Designing an antibody against a Streptomyces DUF222 protein

The surface this antibody covers is a short, acidic helical stretch near the start of the target sequence, followed by a loop bearing a tryptophan. The target is a DUF222 domain-containing protein from Streptomyces, possibly just one domain of it, and the binder is an antibody Fv. Every structure and binding outcome here comes from computation, and nothing has been measured.

Target: MNGRVTHTVMDDELAGLLEDLDGLSWVPGVDLILAGIREAATAATDGRLDTDTTSTLLSAIANPHGPDLTAALAHLAQHLTSTQNRALDQLDPHTAKKVAELGERHAHDTALYAPKDGPNEAAGLIYPST

Starting design: VH: DVQLQESGPSLVKPSQTLSLTCSVTGDSSRFKFLSWIRKFPGNRLEYMGYVLGGYLILYNPSLKSRISITRDTSKNQYYLDLNSVTTEDTATYYCANWLRGYWGQGTLVTVSA VL: DIVLTQSPATLSVTPGNSVSLSCRASQSVRDLLHWYQQKSHESPRLLIKFASESLSGIPSRFSGSGSGTDFTLSINSVETEDFGMYFCQQSGSPNFTFGGGTKLEIK

Predicted starting complex, target first:
């Protein structure tokens, strides 16, 4: 799968975001994350998804009642701002504490305030559960 | 359809600050990845740095504490400041989103006493 | 910094013949290697990104290949408008770098 090709049938805003983020492909993990987004988007336009997999992808992205990629990415940011990230070992303790607090706030605020009801309701309409 | 245009002085004296503006016009109002690249006499290209979204900024280490790249989103403009220039900073300066293939036409800046 | 070594420095070719331009990186850049054409008094023109992806509007006679440290730009049946400088550029490290260029000239 060519994860860097932006197709003209892809949403213009999504295509633009991916093209801009390709400039960061040297950062560990970024290229793979972008490839995953491209795979899902092209699978949709290529007709390789059905209602089950579409509903599952929507819930995987944004689920107000359980784990989702929105929360996973927010907690990745918290992890990167924490003492688990050895790149931060040389920060003075005051700065390190503030950096960690910002990552914790992001993860907390995402859990409480990220808008997830739209994708969740759409998923239910596409593939109703019993 | 996006257009990039560099502007600023064509002559700067040694020890002064070189200041350039990149104006972005056209369809891409969300154009957020911008880099500065310069071409020295003799066809050597040097990547100076980039900005994504106005806050993620990475600089060429050789330019360290004398370079600044900033953005004004209300004017859709990007700025390059290079402090303490010498004659070795004489070059054609480009702004670009190189991944999308958009380049300004370039502006020659000569550093001379 | 990752050093990109382009060879040959100058390549003389008769229009209609095919050529290959080399770019070698001092350490792996995976597929994060890009090719530009620059003619006199013009801005660089991106031909190939990510080793092998052609940009829209680039003639099909241009193609790129390679990964890791060894990369090739191929031009099948060179045309007179193809003469000029060719540069490779890597984005596999924080400090992006360019190769020294290959001049493609008429034989």
């Amino acid at each position: 799968m060519n994860g860097r090709v932006t197709h003209t049938v892809m949403d213009d805003e999504l295509a633009g975001l991916l093209e801009d983020l390709d400039g960061l492909s040297w950062v560990p993990g970024v290229d793979l994350i972008l490839a995953g987004i491209r795979e899902a988007a092209t699978a949709a336009t290529d007709g390789r998804l059905d209602t089950d997999t579409t509903s599952t992808l929507l819930s995987a992205i944004a689920n107000p009642h359980g784990p989702d990629l929105t929360a996973a990415l927010a907690h990745l940011a918290q992890h990167l701002t924490s003492t688990q990230n050895r790149a931060l070992d040389q920060l003075d303790p005051h700065t390190a504490k503030k950096v960690a607090e910002l990552g914790e706030r992001h993860a907390h605020d995402t859990a409480l305030y990220a808008p997830k009801d739209g994708p969740n309701e759409a998923a239910g309409l596409i593939y109703p559960s019993t | 359809d996006v257009q990039l245009q560099e502007s600023g002085p064509s002559l700067v004296k040694p020890s002064q600050t070189l200041s350039l503006t990149c104006s972005v016009t056209g369809d891409s109002s969300r154009f957020k990845f911008l880099s500065w690249i310069r071409k020295f006499p003799g066809n050597r290209l040097e990547y100076m740095g980039y900005v994504l979204g106005g806050y993620l900024i990475l600089y060429n280490p050789s330019l360290k504490s004398r370079i600044s790249i900033t953005r004004d989103t209300s004017k859709n403009q990007y700025y390059l400041d290079l402090n303490s220039v010498t004659t070795e900073d004489t070059a054609t300066y480009y702004c670009a989103n190189w991944l999308r293939g958009y380049w300004g036409q370039g502006t020659l800046v000569t550093v001379s006493a | 910094d990752i050093v990109l070594t382009q060879s040959p420095a100058t390549l003389s070719v008769t229009p209609g013949n095919s050529v290959s331009l080399s770019c070698r990186a001092s350490q792996s850049v995976r597929d994060l290697l890009h090719w530009y054409q620059q003619k006199s008094h013009e801005s660089p023109r991106l031909l190939i990104k990510f080793a092998s992806e052609s940009l829209s509007g680039i003639p099909s006679r241009f193609s790129g290949s390679g990964s890791g440290t060894d990369f090739t730009l191929s031009i099948n049946s060179v045309e007179t408008e193809d003469f000029g400088m060719y540069f490779c550029q890597q984005s596999g490290s924080p400090n992006f770098t360019f190769g020294g260029g290959t001049k493609l000239e008429i034989k």

Binder residues carry H: or L: for the heavy or light chain, numbered sequentially along each, while target residues have no prefix. Each design modifies the parent sequence, meaning the best so far, and is compared with it.

The first design combines H:R30L, H:R100H and L:D31S. In the parent, H:R30 grazes E13 and D20, H:R100 forms salt bridges with E19 and D20 and hydrogen bonds to the G16 backbone, and L:D31 pairs with R4. Predicted binding is greatly reduced, and no reliable pose emerges. Losing complementary charges probably hurts, though the blame cannot be divided.

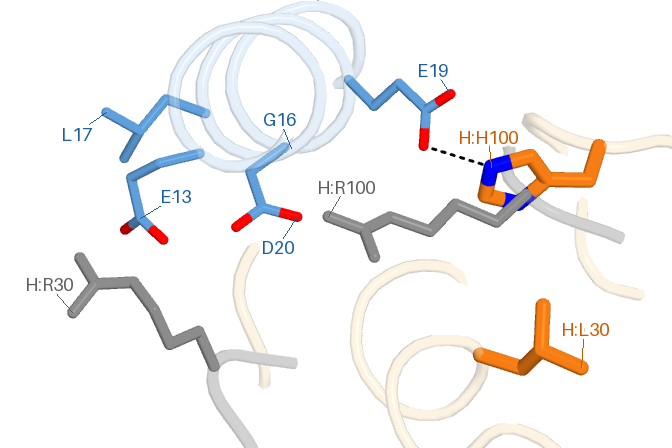
H:R100H and H:R30L beside E13, G16, L17, E19 and D20, with old side chains gray, new ones orange and target residues blue. Throughout, dashed lines are the polar contacts of just the one model drawn; the text follows the consensus of the predictions, so the two can differ.

H:Y50R replaces a CDR-H2 tyrosine that packs against L24 and hydrogen bonds to W26. It is predicted to impair binding, and the complex cannot be placed with confidence. Although the target is acidic, this corner is hydrophobic and likely suits a ring better than a charge.

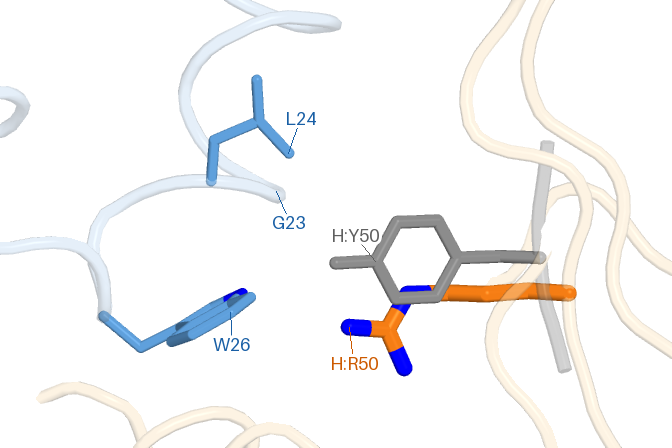
H:Y50R near G23, L24 and W26.

Next come H:L56R, H:N97S and L:D31F. The leucine rests on L24, the asparagine brushes D20, and the aspartate pairs with R4. Predicted affinity is lower, again without a dependable pose. Putting charge beside L24 and removing the partner of R4 are both plausible costs.

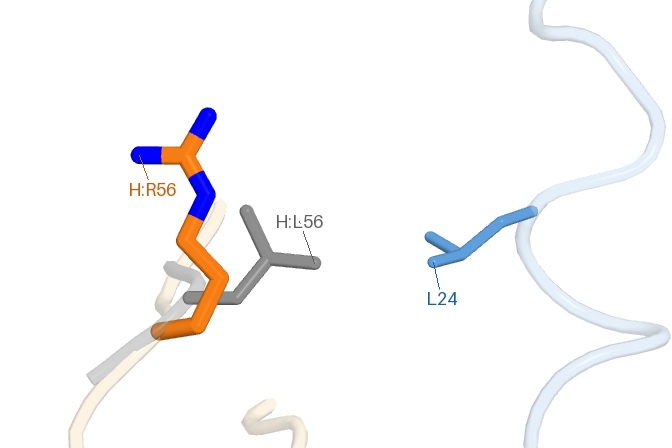
H:L56R next to L24.

L:S93G removes a CDR-L3 side chain that only skims W26. Predicted binding is improved, and this becomes the parent sequence. Glycine touches W26 just as lightly, so contacts do not explain the gain; added backbone freedom is one possibility.

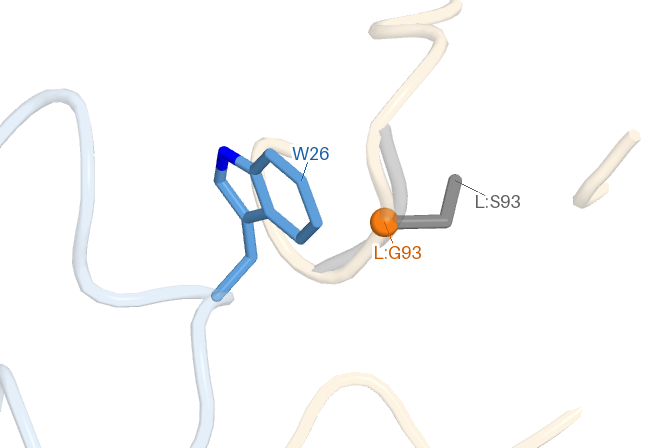
L:S93G beside W26.

In the same loop, L:S91Q lengthens another serine at the fringe of W26. The modelled interface deteriorates. Glutamine hydrogen bonds to the backbone of D22 and G23, but H:K32 and H:F33 lose contacts with D20. The longer side chain may nudge the helix away from the heavy chain.

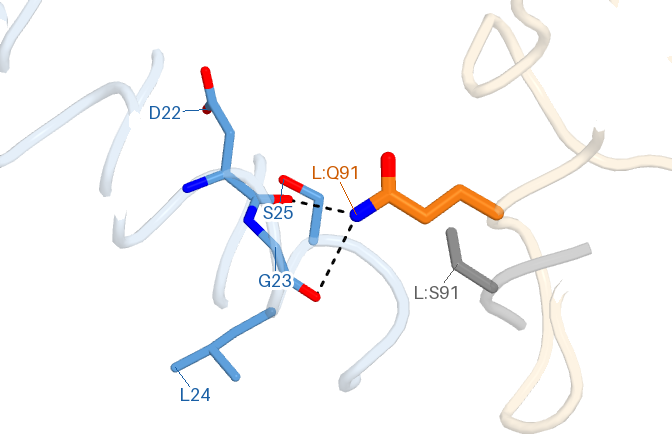
L:S91Q with D22, G23, L24 and S25.

H:R30I, H:Y50H and L:F96V arrive together. Here the arginine lies against D12, the tyrosine contacts L24 and W26, and the phenylalanine packs on W26. Predicted affinity decreases sharply, leaving no trustworthy pose. Shrinking both aromatic neighbours of W26 may leave it poorly supported.

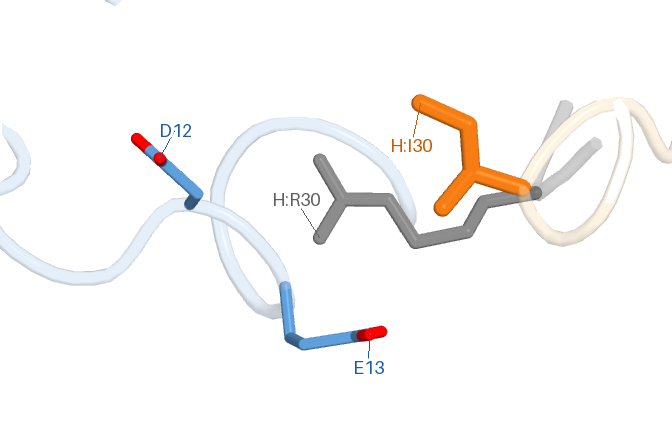
H:R30I near D12 and E13.

Another design makes H:R30Y, H:L58D and H:L99F, at positions that pack against D12, W26, and D22 with G23, respectively. Predicted binding is reduced. The tyrosine moves onto E13 and G16, and the phenylalanine extends its reach to E19 and D20, but the aspartate hardly meets W26. Trading hydrophobic packing for a negative charge near an acidic target could outweigh the added contacts.

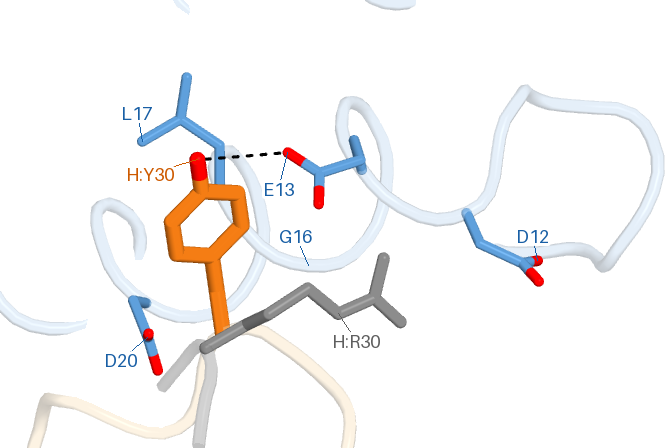
H:R30Y alongside D12, E13, G16, L17 and D20.

H:F31W enlarges a CDR-H1 ring that has only glancing contact with D20. Predicted binding is essentially unchanged, so the parent stays. Tryptophan is no more engaged, suggesting that extra bulk here has little to press against.

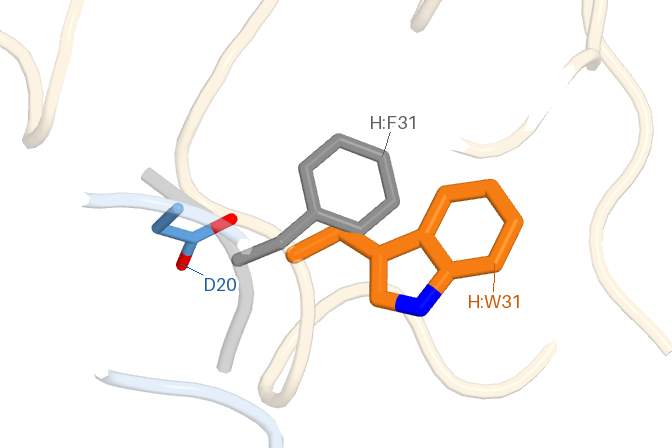
H:F31W near D20.

H:F31M revisits that position, joined by H:L58I and L:F96Y, whose original residues both pack against W26. Predicted affinity increases, and all three are carried forward. Methionine still only grazes D20, isoleucine keeps the W26 contact, and the tyrosine hydrogen bonds to the G23 backbone. Elsewhere, L:K49 takes over the E19 salt bridge from H:R100, while H:F33 leaves G23 and H:Y50 leaves L24. The new hydroxyl is an appealing explanation, but its effect is not isolated.

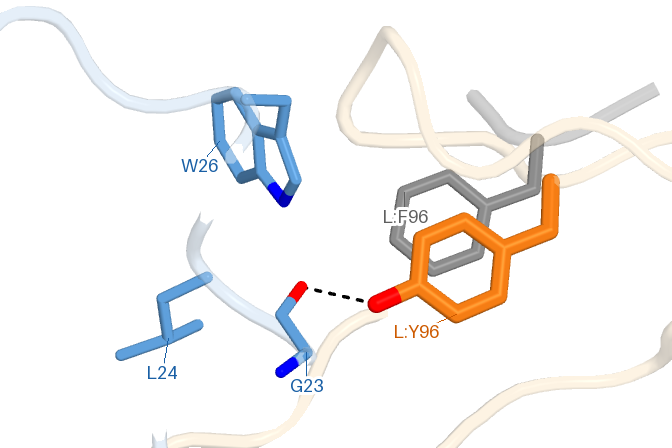
L:F96Y with G23, L24 and W26.

L:S91Q returns on this new parent, where the serine still barely reaches W26. This time predicted affinity is much lower. Glutamine bonds to the D22 backbone and L:E53 gains contact with R4, but packing is lost between H:L99 and G23, H:R100 and E19, and L:L32 and W26. Once more, its hydrogen bonding seems to come at the expense of the surrounding fit.

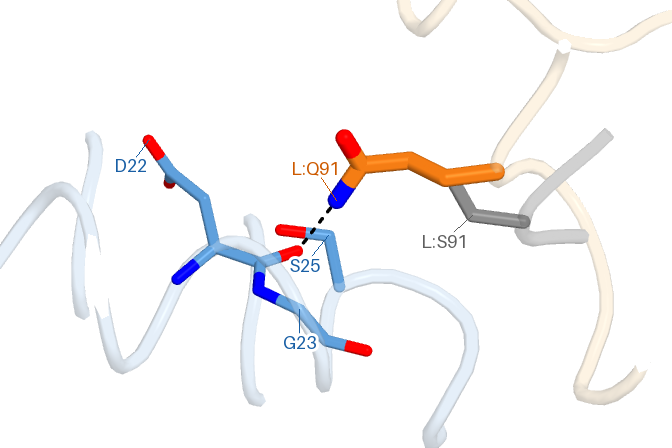
L:S91Q beside D22, G23 and S25.

The next design joins H:L52V, H:R100V and the reversion L:G93S. The leucine covers D20 and L24, the arginine lies along G16 and E19 with a salt bridge to D20, and the glycine skims W26. The combination is predicted to impair binding. The pose shifts, H:V52 only brushes L24, H:V100 has no stable contact, and serine skims W26 as glycine did. H:F33 regains G23, but L:L32 loses W26 and L:K49 loses E19. The valines appear too short to replace what was there.

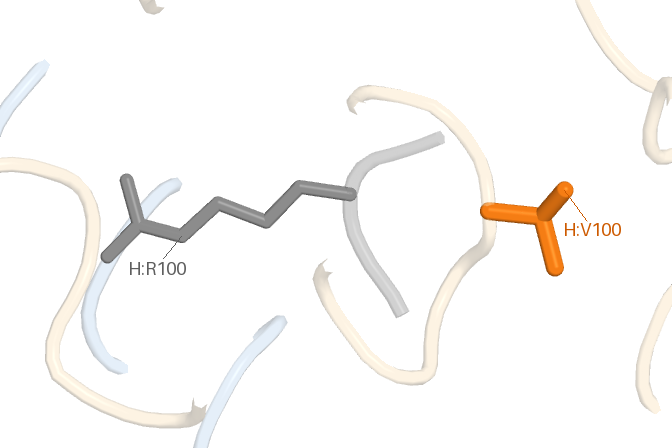
H:R100V, with the old binder laid onto the new pose and no target residue near enough to draw.

H:F33I swaps a CDR-H1 ring lying against D20 for a branched aliphatic side chain. The modelled interface deteriorates badly. Isoleucine still touches D20, but H:L99 loses both D20 and G23, and the E19 salt bridge passes from L:K49 back to H:R100. The ring may therefore help position CDR-H3 against the helix.

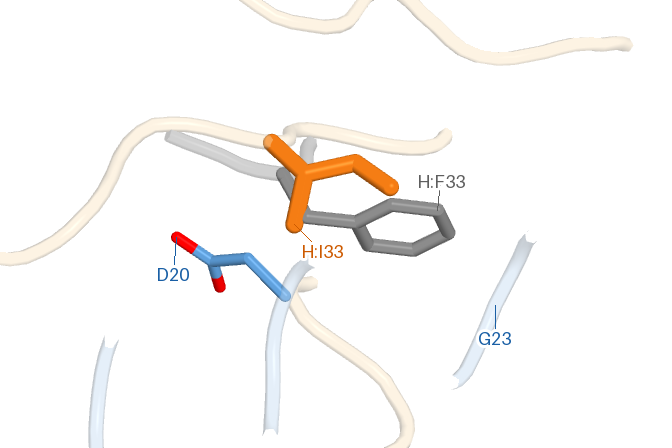
H:F33I near D20 and G23.

H:F33E is then combined with H:Y50N and L:R30K. The rings contact D20 and W26, respectively, while L:R30 bonds to the S25 backbone and pairs with the target's D31, close to the like-charged R4. Predicted binding is strongly reduced. Neither heavy-chain replacement holds a contact, and lysine keeps only the salt bridge. H:R100 pairs with E19 again, but H:N97 and H:L99 let go of D20, and H:L99 of G23. Losing the rings and placing glutamate near D20 are the likelier causes.

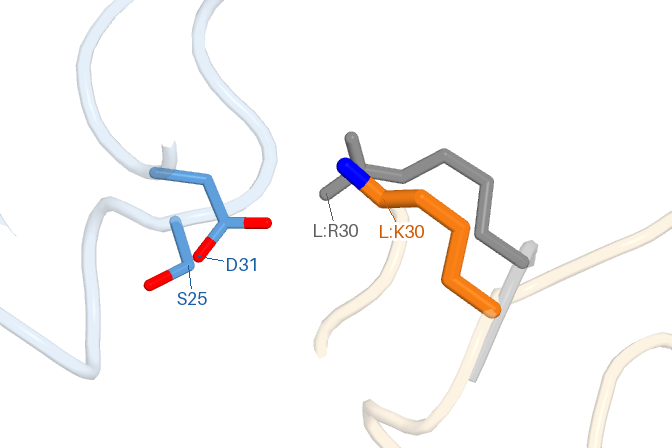
L:R30K with the target's S25 and D31.

H:K32Y changes a CDR-H1 lysine that meets D20 through a backbone hydrogen bond. Predicted affinity is higher, making this the parent sequence. Tyrosine keeps that bond, packs against L17 and D20, and hydrogen bonds to E13, while H:F33 gains a backbone bond to D20. A ring with a polar tip seems to use this helix face better than a lysine whose charge had no partner.

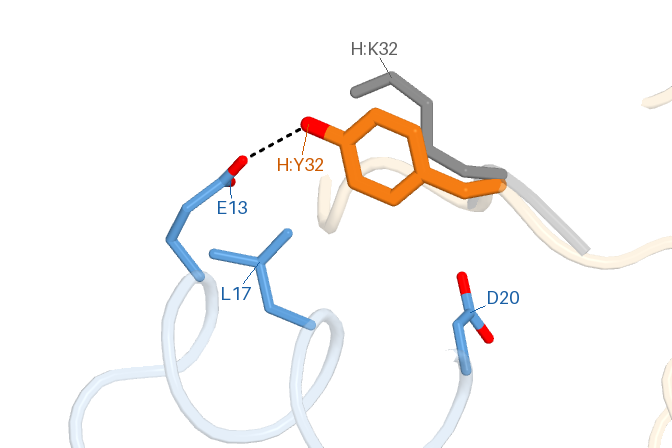
H:K32Y beside E13, L17 and D20.

H:L56I and L:L32H are paired with L:S91Q. The heavy-chain leucine rests on L24, the light-chain leucine on S25 and W26, and the serine at the edge of W26. Predicted affinity decreases steeply. Isoleucine retains L24, histidine bonds to S25 and packs on the target's D31 instead of W26, and glutamine bonds to S25 and the D22 backbone. H:F33 also gains G23 and L:Y96 gains W26. These richer contacts do not explain the drop, though glutamine is suspect given its earlier showing alone.

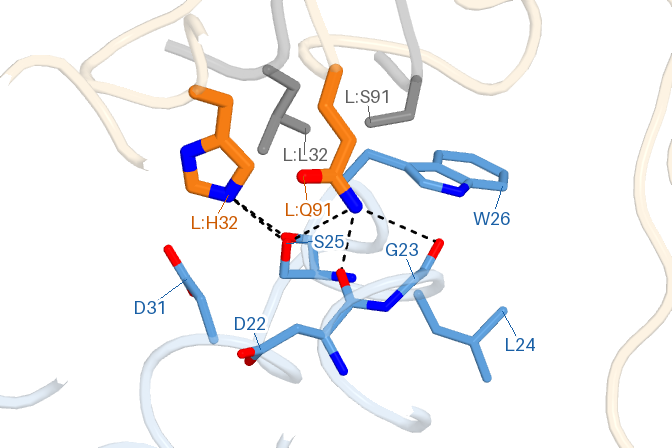
L:L32H and L:S91Q among the target's D22, G23, L24, S25, W26 and D31.

The best design overall is the one that introduced H:K32Y, and it also carries H:F31M, H:L58I, L:S93G and L:F96Y. Its predicted binding is greatly improved over the start, with moderate confidence in the modelled interface.

Final design: VH: DVQLQESGPSLVKPSQTLSLTCSVTGDSSRMYFLSWIRKFPGNRLEYMGYVLGGYLIIYNPSLKSRISITRDTSKNQYYLDLNSVTTEDTATYYCANWLRGYWGQGTLVTVSA VL: DIVLTQSPATLSVTPGNSVSLSCRASQSVRDLLHWYQQKSHESPRLLIKFASESLSGIPSRFSGSGSGTDFTLSINSVETEDFGMYFCQQSGGPNYTFGGGTKLEIK

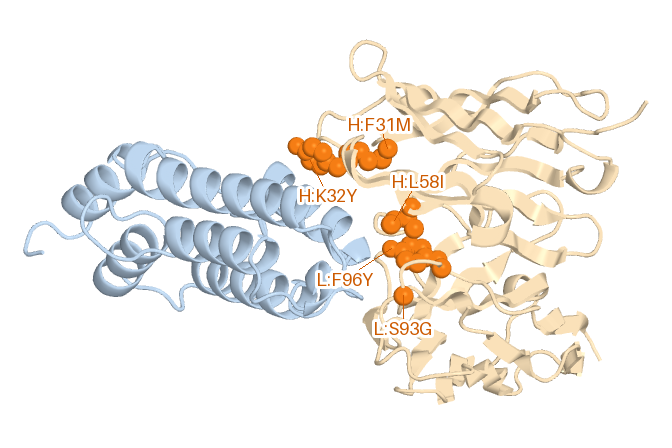
The final complex, with the target pale blue, the binder pale orange and side chains that differ from the start as orange spheres.

Along the acidic helix, the predictions favor aromatic side chains, specifically tyrosine at H:32 and phenylalanine at H:33, with H:N97 and H:L99 also meeting D20. Positive charges sit where they have partners: H:R30 with E13, H:R100 with D20, L:K49 with E19 and L:R30 with the target's D31. Their individual worth is less certain, since none was changed alone.

Around L24 and W26, the predictions favor tyrosine at H:50, hydrophobic residues at H:52, H:56, H:58 and L:32, and proline at L:94, with tyrosine at L:96 reaching the G23 backbone. Small residues suit CDR-L3, with serine at L:91 and glycine at L:93. They argue against charge in this hydrophobic patch, loss of the H:33 ring, and glutamine at L:91, whose new hydrogen bonds never come with better predicted binding.